User: The target is large ribosomal subunit protein bL25 from Paenibacillus: MSNSIVLNERSSQQSGSQIRELRTSGRIPATVYGKDIGSVSVMVEEKSFLATIKENPRAILMADIPTKGKKPVTIQHIQKDPITRKILHIDFHQLNMNVAMDTKVTIHFSGEPIGVYEGGVMQVELYEVDVRCMPDDLLSAFEVDITKIGIGEHLLVSDLEFHKGVEVLTDPTAVVIKVSPAIEAELEDESAVATPVVPEVDKPTA

The starting design is a 69-residue minibinder: NPPSPEERERAKRRIRLELTSSDPGERQTFVMRDTDRNRRVMMFLIRRAIERARAKPGVTLRIRVTILN

A model of the two together, with the target as the first chain:
């Protein structure tokens, strides 16, 4: 599954010592701000939070707040202790569930192209695709099987089949992956007369 | 049909070349079989990237070569 995080509600009227006890127990105090929910005081497990942002450092998170349901949020601010570098507080901002959002979806390549086995050179042109979708339609990554791509063939953005509700913003004619015959061969065609050398062109000058 | 021993050997020996340039923030990734010909292709790609980076002052080029099994 993708970028989910559990945020448990806490009292907004906690003392400094109560908040320090939260941190000692491995939790980070946080606040979720949004038009629909206003301001909600929550807490999050530190290990879970660090693991989530390490894998998806700018990701949109689905915050599971048991009494309020799942809300898409982004990290607005992380307050750190300048000496210990421990996280003291996190500000989350609620995304509007009724407004489409622009985001990037990482492309994960499954398998290896048959063209590589045949001596070709695979080149990756795009690792991410820009999309527009409602928060409910958010994907963390898109997996595509590239095993059928042979020498002289390519995978275009239009070849990526996203779920309904996801609008692809990246140029549909943009190349994601191509497998070429050895690049050396194309360059040798261009400089066939200048076998092994182009010393006169690359001669260093002091 | 299951892959031949030769096909399995090819699948286990690949080179991944990653070139990352700070200007224009471009990243290129190549994957090829580990053969003498492809090693020469890889060296050509590296030299070309170095020449492009030297043509612009202040450009950082990061080169990463990974042997894949």
């Amino acid at each position: 599954m993708s970028n989910s995080i559990v945020l448990n509600e806490r009292s907004s009227q906690q003392s400094g010592s109560q908040i320090r006890e939260l941190r000692t127990s491995g939790r980070i105090p946080a606040t979720v701000y949004g038009k629909d929910i206003g301001s909600v005081s929550v807490m999050v497990e530190e290990k879970s939070f660090l693991a989530t942002i390490k894998e998806n450092p700018r990701a949109i998170l689905m915050a599971d707040i048991p009494t309020k349901g799942k809300k898409p949020v982004t990290i607005q601010h992380i307050q750190k202790d300048p000496i210990t570098r421990k996280i003291l507080h996190i500000d989350f901002h609620q995304l509007n569930m009724n407004v489409a959002m622009d985001t990037k979806v990482t492309i994960h390549f499954s398998g290896e192209p048959i063209g590589v086995y045949e001596g070709g050179v695979m080149q990756v042109e795009l690792y991410e695709v820009d999309v527009r979708c409602m928060p409910d339609d958010l994907l963390s990554a898109f997996e595509v099987d590239i095993t059928k791509i042979g020498i002289g063939e390519h995978l275009l953005v239009s070849d990526l089949e996203f779920h309904k509700g996801v609008e692809v913003l990246t140029d549909p004619t943009a190349v994601v992956i191509k497998v070429s015959p050895a690049i050396e061969a194309e360059l040798e065609d261009e400089s066939a007369v200048a076998t092994p050398v182009v010393p006169e062109v690359d001669k260093p000058t002091a | 049909n299951p892959p031949s021993p030769e096909e399995r050997e090819r699948a286990k020996r690949r080179i991944r070349l990653e070139l990352t340039s700070s200007d224009p923030g471009e990243r290129q990734t190549f994957v090829m079989r580990d053969t003498d010909r492809n090693r020469r292709v890889m060296m050509f790609l590296i030299r070309r990237a170095i020449e492009r980076a030297r043509a612009k002052p202040g450009v950082t080029l990061r080169i990463r070569v990974t042997i894949l099994n």

How does it sit?

Model: All structures and binding effects here are computed predictions, not measurements. Residues numbered above 100 are the target's; the others discussed are the binder's.

The binder's second strand pairs with a target strand through backbone hydrogen bonds, Thr29 to Val124 and Val31 to Met122. Arg27 and Thr29 rest against Tyr127, Phe30 and Met32 against Val121, and Arg33 against Val116 and Tyr117. Elsewhere, Arg14 forms a salt bridge with Glu112, and Phe44 touches Leu187.

User: How would p.Val41Met change engagement with the target?

Model: Val41, on the second helix, grazes Val121, Ala182 and Ile183. Predicted engagement weakens. Methionine presses against Ala182 and Ile183, but the binder shifts, perhaps to accommodate the longer side chain.

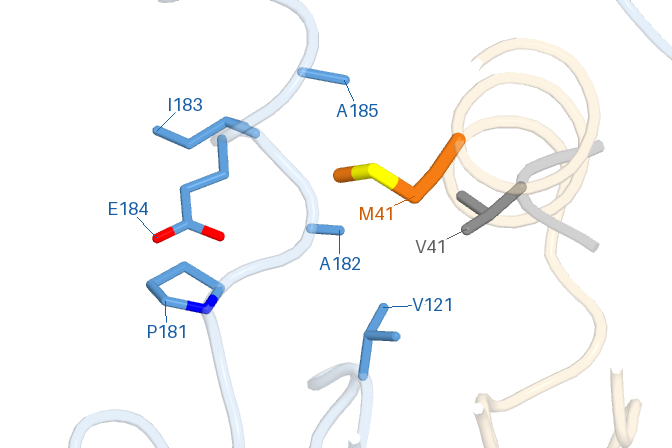
Replacement p.Val41Met, old side chain gray and new orange, with target residues including Val121, Ala182 and Ile183 in blue. Dashes in these pictures mark polar contacts in a single prediction; the text follows the consensus of the predictions, so the two can differ.

User: Which way would binding move with p.Asn38His?

Model: Asn38, on the same helix, brushes Gly119 and Val121. Predicted binding moves upward, and the replacement is kept. Histidine lies against Gly119 and hydrogen-bonds to its backbone. Glycine leaves the backbone accessible, which probably suits a flat, polar ring.

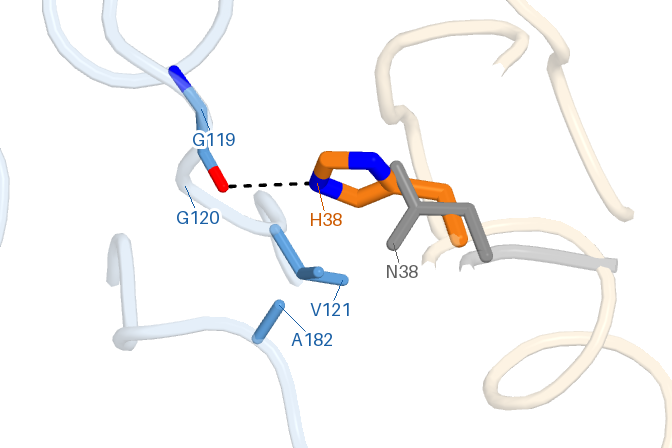
Replacement p.Asn38His near target Gly119 and Val121, with the old binder overlaid on the new pose.

User: Where does p.Arg27Trp + p.Gln28Tyr + p.Arg47Ser + p.Ile67Tyr land relative to the best design so far?

Model: Arg27 leans on Tyr127, Gln28 skims Gln123 and Tyr127, and the other two lack stable contacts. The candidate is predicted to land far below, with no reliable placement. Two bulky aromatics may crowd the pairing strand, though neither is tested alone.

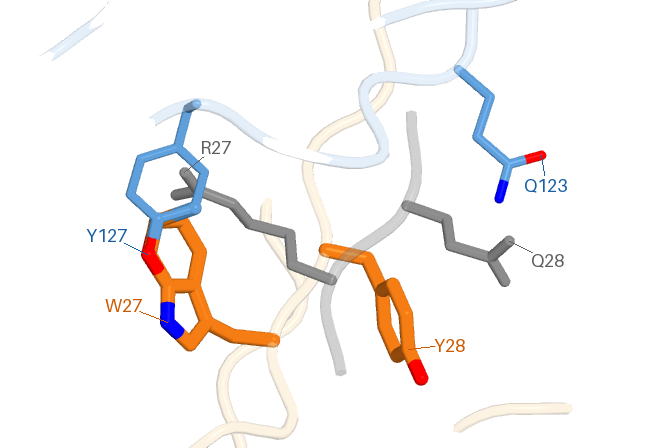
Replacements p.Arg27Trp + p.Gln28Tyr beside target Gln123 and Tyr127.

User: What would p.Phe30Ser + p.Arg33Val + p.Ile63Val do to engagement?

Model: Phe30 covers Val121 and Gln123, Arg33 covers Val116 and Tyr117, and Ile63, on the third strand, has no regular target partner. Modelled engagement weakens greatly, leaving no dependable pose. Shortening two interface side chains plausibly removes too much packing.

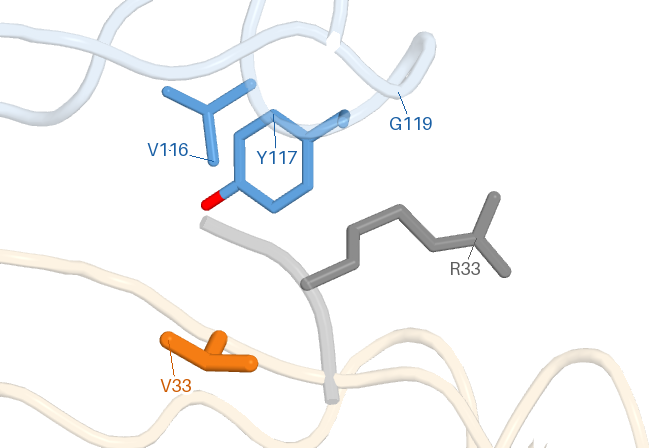
Replacement p.Arg33Val, superimposed on the earlier pose, near target Val116 and Tyr117.

User: Suppose the design acquires p.Gln28Arg + p.Phe30Tyr + p.Ala55Arg. Where does binding go?

Model: Gln28 lightly touches Gln123 and Tyr127, Phe30 meets Val121 and Gln123, and Ala55, on the second helix, has no lasting contact. Predicted binding stays about flat, so none is kept. The pose shifts, but each position's contacts remain alike, which may explain the tie.

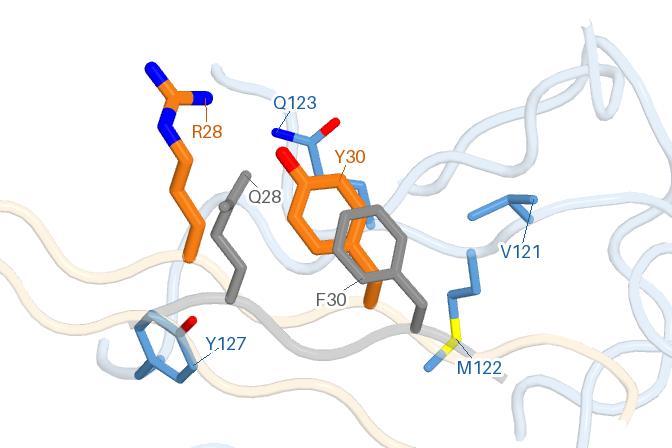
Replacements p.Gln28Arg + p.Phe30Tyr with target Val121, Gln123 and Tyr127.

User: How does p.Asn69Thr compare?

Model: Asn69 ends the binder and has no consistent target contact. The prediction is on par, and asparagine stays. Threonine finds no partner either, although the binder moves.

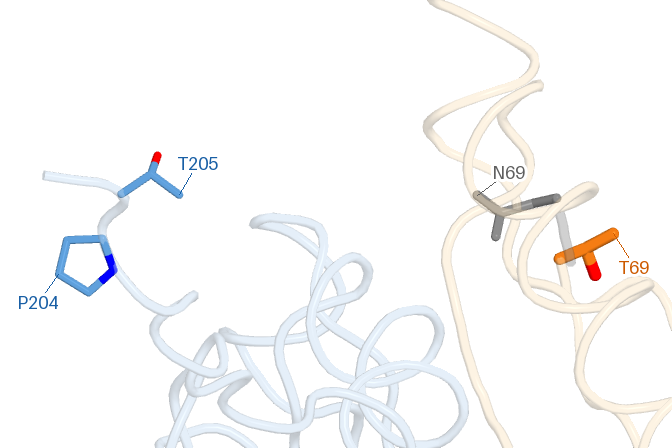
Replacement p.Asn69Thr with target Pro204 and Thr205.

User: How would p.Gln28Arg + p.Val31Leu + p.Arg48Asn alter engagement?

Model: Gln28 grazes Gln123 and Tyr127, Val31 contacts only Met122, and Arg48, on the second helix, holds nothing steadily. Predicted engagement strengthens, and all three carry forward.

In an adjusted pose, Leu31 keeps the Met122 packing and backbone bond while also reaching Glu112 and Val116. Arg28 forms a salt bridge with Asp189, and Asn48 hydrogen-bonds to it. Fuller packing and new polar pairing may both contribute, but their shares cannot be separated.

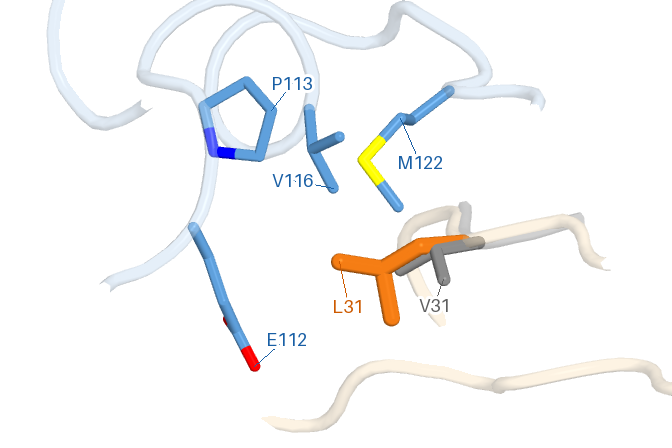
Replacement p.Val31Leu among target Glu112, Val116 and Met122, with the old binder overlaid on the new pose.

User: Would binding rise or fall with p.Phe44Arg?

Model: Phe44, on the second helix, now rests on Glu186. Binding is expected to stay roughly level, so phenylalanine remains. Arginine preserves that contact and adds a salt bridge to Glu190, whose benefit may be offset by the cost of taking charges out of water.

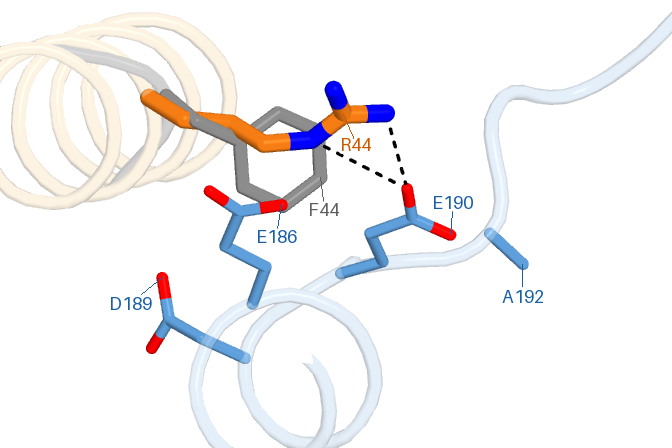
Replacement p.Phe44Arg near target Glu186 and Glu190.

User: Where does p.Ala55Arg land by itself?

Model: Ala55 still lacks a target partner. The candidate is modelled as about equal and is not adopted. Arginine makes no stable contact either, although binder Val41 gains one with Glu186.

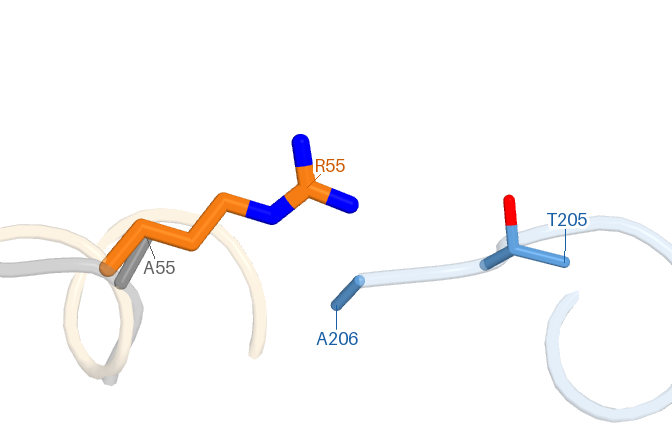
Replacement p.Ala55Arg with target Thr205 and Ala206, the old binder overlaid on the new pose.

User: How does engagement respond to p.Pro24Gly + p.Phe30Tyr + p.Val41Leu + p.Ala55Arg?

Model: Loop residue Pro24 and Ala55 have no regular contacts, Phe30 lies on Val121 and Gln123, and Val41 touches Ala182. Computed engagement strengthens, making this the best design so far.

The binder resettles with Leu41 spanning Val121, Ala182 and Glu186. Arg55 hydrogen-bonds to the Thr195 backbone, Tyr30 keeps phenylalanine's partners, and Gly24 has none. Elsewhere, Arg37 gains a salt bridge to Glu186, Asn48 packing with Val193, and Thr29 packing with Tyr127. Leucine may fill its space better, but no single replacement can take the credit.

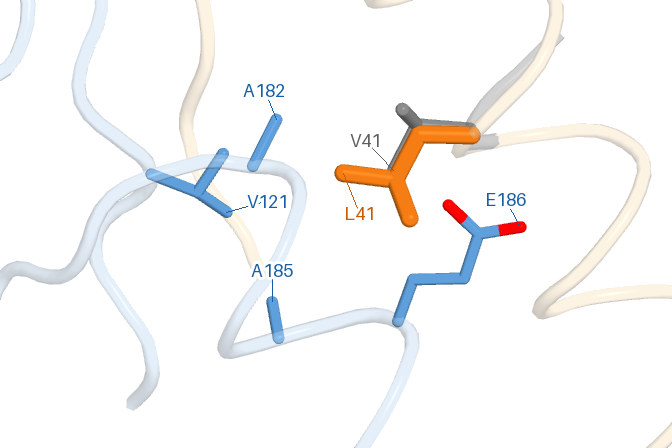
Replacement p.Val41Leu among target Val121, Ala182 and Glu186, with the old binder overlaid on the new pose.

User: If that design acquires p.Arg33Ile, which way does binding move?

Model: Arg33 stretches across Val116 and Tyr117 on a target helix. Predicted binding falls sharply, and no trustworthy pose emerges. Isoleucine is shorter and branches near the backbone, so it probably cannot lie across this surface as arginine does.

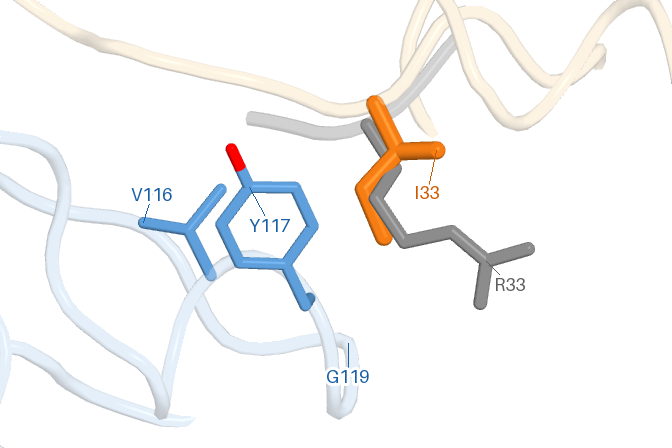
Replacement p.Arg33Ile, superimposed on the earlier pose, beside target Val116 and Tyr117.

User: Where would p.Arg14Asn + p.Thr29Leu + p.Leu45Lys + p.Arg52Asn stand?

Model: Arg14, on the first strand, pairs with Glu112 and touches Tyr117, while Thr29 bonds to Val124 and Tyr127. On the second helix, Leu45 touches Asp189 and Arg52 forms a salt bridge with it. The prediction is far below the best design so far.

The pose changes. Asn14 offers Glu112 only a hydrogen bond, and Leu29 keeps the backbone bonds but loses threonine's side-chain bond to Tyr127. Lys45 pairs with Asp189 while Asn52 meets Val193, and Leu41 and Phe44 lose contacts. These losses likely outweigh the new salt bridge.

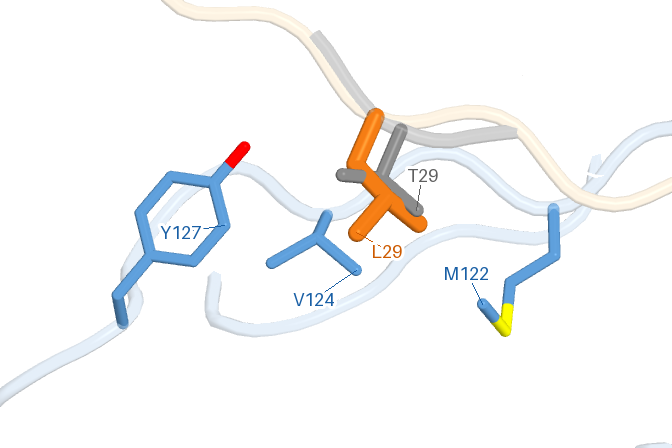
Replacement p.Thr29Leu with target Met122, Val124 and Tyr127.

User: How would p.Leu31Ile + p.Phe44Ser + p.Asn48Arg + p.Arg55Ala affect engagement?

Model: Leu31 contacts Glu112, Val116 and Met122; Phe44, Glu186 and Glu190; Asn48, Asp189 and Val193; and Arg55, Thr195. Predicted engagement weakens greatly.

With the binder displaced, Ile31 retains only Met122, Ser44 hardly reaches Glu186, and Ala55 has no partner. Arg48 forms salt bridges with Asp189 and Glu190, apparently too little to offset the lost packing and the broken pairing of Arg37 with Glu186.

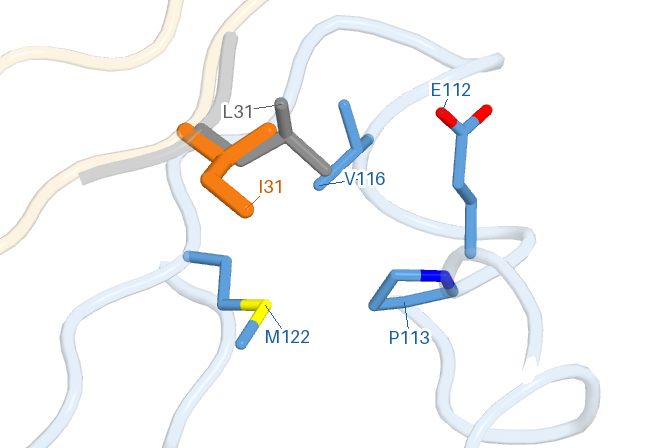
Replacement p.Leu31Ile among target Glu112, Val116 and Met122.

User: Which direction does binding take with p.Arg27Tyr + p.Tyr30Asn + p.Leu31Phe + p.Arg47Met?

Model: Arg27 meets Tyr127, Tyr30 covers Val121 and Gln123, Leu31 sits among Glu112, Val116 and Met122, and Arg47 now touches Pro199. Expected binding drops steeply, with no convincing placement. Reshaping three side chains on the pairing strand may spoil its fit.

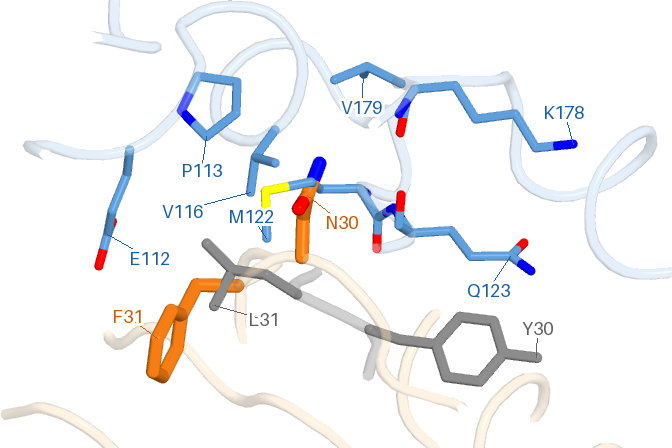
Replacements p.Tyr30Asn + p.Leu31Phe, superimposed on the earlier pose, near target Val116, Met122 and Gln123.

User: Where does p.Leu31Phe + p.Arg39Ser + p.Leu41Ile + p.Asn48Glu land?

Model: Leu31 occupies the Met122 patch, Arg39 has no stable partner, Leu41 spans Val121, Ala182 and Glu186, and Asn48 bonds to Asp189. The candidate is predicted to land far below, and its pose is uncertain. Phenylalanine may be too bulky, and glutamate could repel Asp189.

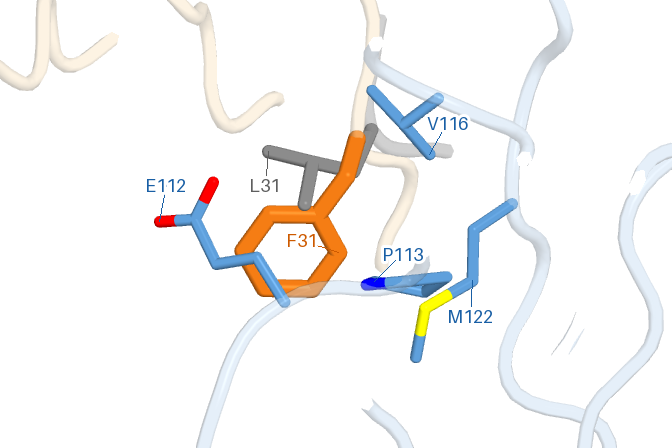
Replacement p.Leu31Phe with target Glu112, Val116 and Met122.

User: What happens to engagement with p.Arg27Lys + p.Phe44Tyr + p.Arg52Met?

Model: Arg27 rests on Tyr127, Phe44 on Glu186 and Glu190, and Arg52 pairs with Asp189. Modelled engagement becomes much weaker. Lys27 still holds Tyr127, but Tyr44 and Met52 lack steady contacts, and Leu41, Leu45 and Asn48 lose their acidic partners as the pose changes. The helix seems to release that part of the target.

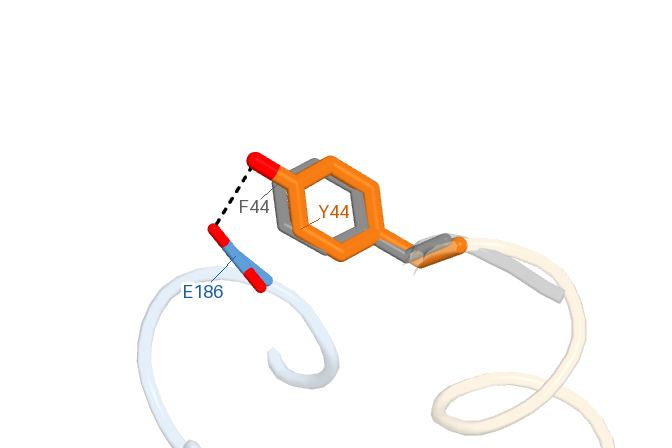
Replacement p.Phe44Tyr near target Glu186, with the old binder overlaid on the new pose.

User: Where would binding head with p.Arg39Glu + p.Leu41Ile + p.Leu45Ile + p.Ile50Pro?

Model: All sit on the second helix. Leu41 touches Val121, Ala182 and Glu186, Leu45 touches Asp189, and the others lack regular contacts. Predicted binding heads sharply downward. The binder shifts, Ile41 meets Ala182 and Ile183, and Arg37, Phe44 and Ile45 miss the acidic residues. Proline and beta-branched isoleucines may disturb the helix.

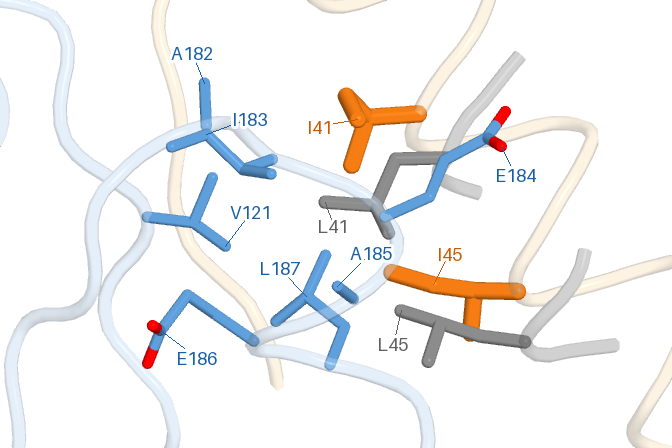
Replacements p.Leu41Ile + p.Leu45Ile near target Val121, Ala182, Ile183 and Glu186.

User: How does p.Arg14Phe + p.Leu31Trp + p.Arg33Leu + p.Leu41Ile compare with the best design so far?

Model: Arg14 pairs with Glu112, Leu31 fills the Met122 patch, Arg33 covers Val116 and Tyr117, and Leu41 reaches Val121, Ala182 and Glu186. The prediction places it far below.

Phe14 touches Pro113, Val116 and Tyr117 but cannot form the salt bridge, Trp31 keeps only Met122, and Leu33 retains arginine's partners. In the altered pose, Ile41 trades Glu186 for Glu184, and Arg37 and Phe44 lose their acidic contacts. New ones, Arg40 with Glu184 and Phe44 with Leu187, apparently do not compensate.

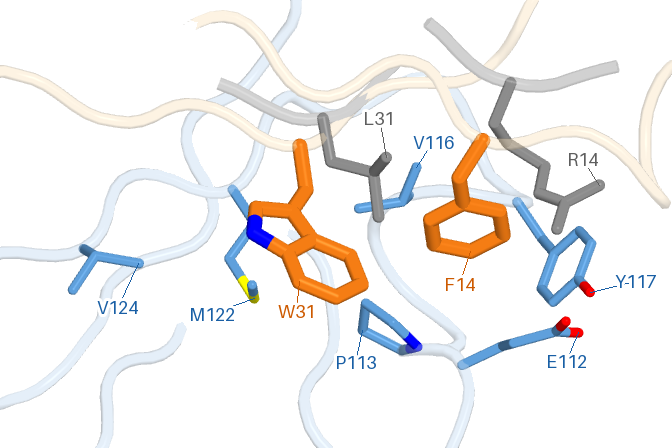
Replacements p.Arg14Phe + p.Leu31Trp among target Glu112, Pro113, Val116, Tyr117 and Met122.

User: Which design is best overall?

Model: The one carrying p.Pro24Gly + p.Gln28Arg + p.Phe30Tyr + p.Val31Leu + p.Asn38His + p.Val41Leu + p.Arg48Asn + p.Ala55Arg. It is predicted to be far better than the start, with a confidently modelled interface.

Its sequence is: NPPSPEERERAKRRIRLELTSSDGGERRTYLMRDTDRHRRLMMFLIRNAIERARRKPGVTLRIRVTILN

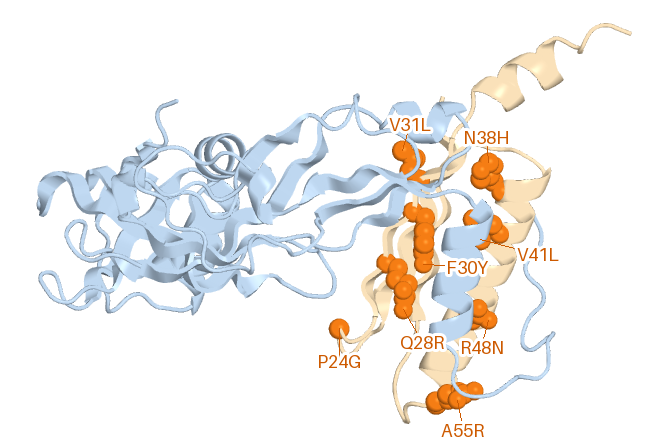
The final complex, target pale blue and binder pale orange, with side chains that differ from the start as orange spheres.

User: What does this target want from a binder?

Model: The predictions favor a strand paired with target Met122 and Val124. Along it, they favor Arg27 and a hydrogen-bonding Thr29 beside Tyr127, an aromatic at 30 over Val121 and Gln123, leucine at 31, and a long arginine at 33 across Val116 and Tyr117. Nearby, Arg14 pairs with Glu112 and His38 bonds to Gly119. Arg33 and His38 have the clearest support, from single replacements.

They also favor a helix along the acidic Glu186, Asp189 and Glu190, combining packing from Leu41, Phe44 and Leu45 with polar bonds from Arg37, Asn48 and Arg52. Arginine serves about equally at 44, so an extra salt bridge need not help.

They disfavor isoleucine at 33 and methionine at 41. Less certainly, because these come in combinations, they disfavor small polar residues at 30, isoleucine or aromatics at 31, isoleucine at 41, losing arginine at 14 or 52, and adding glutamate or proline to the second helix.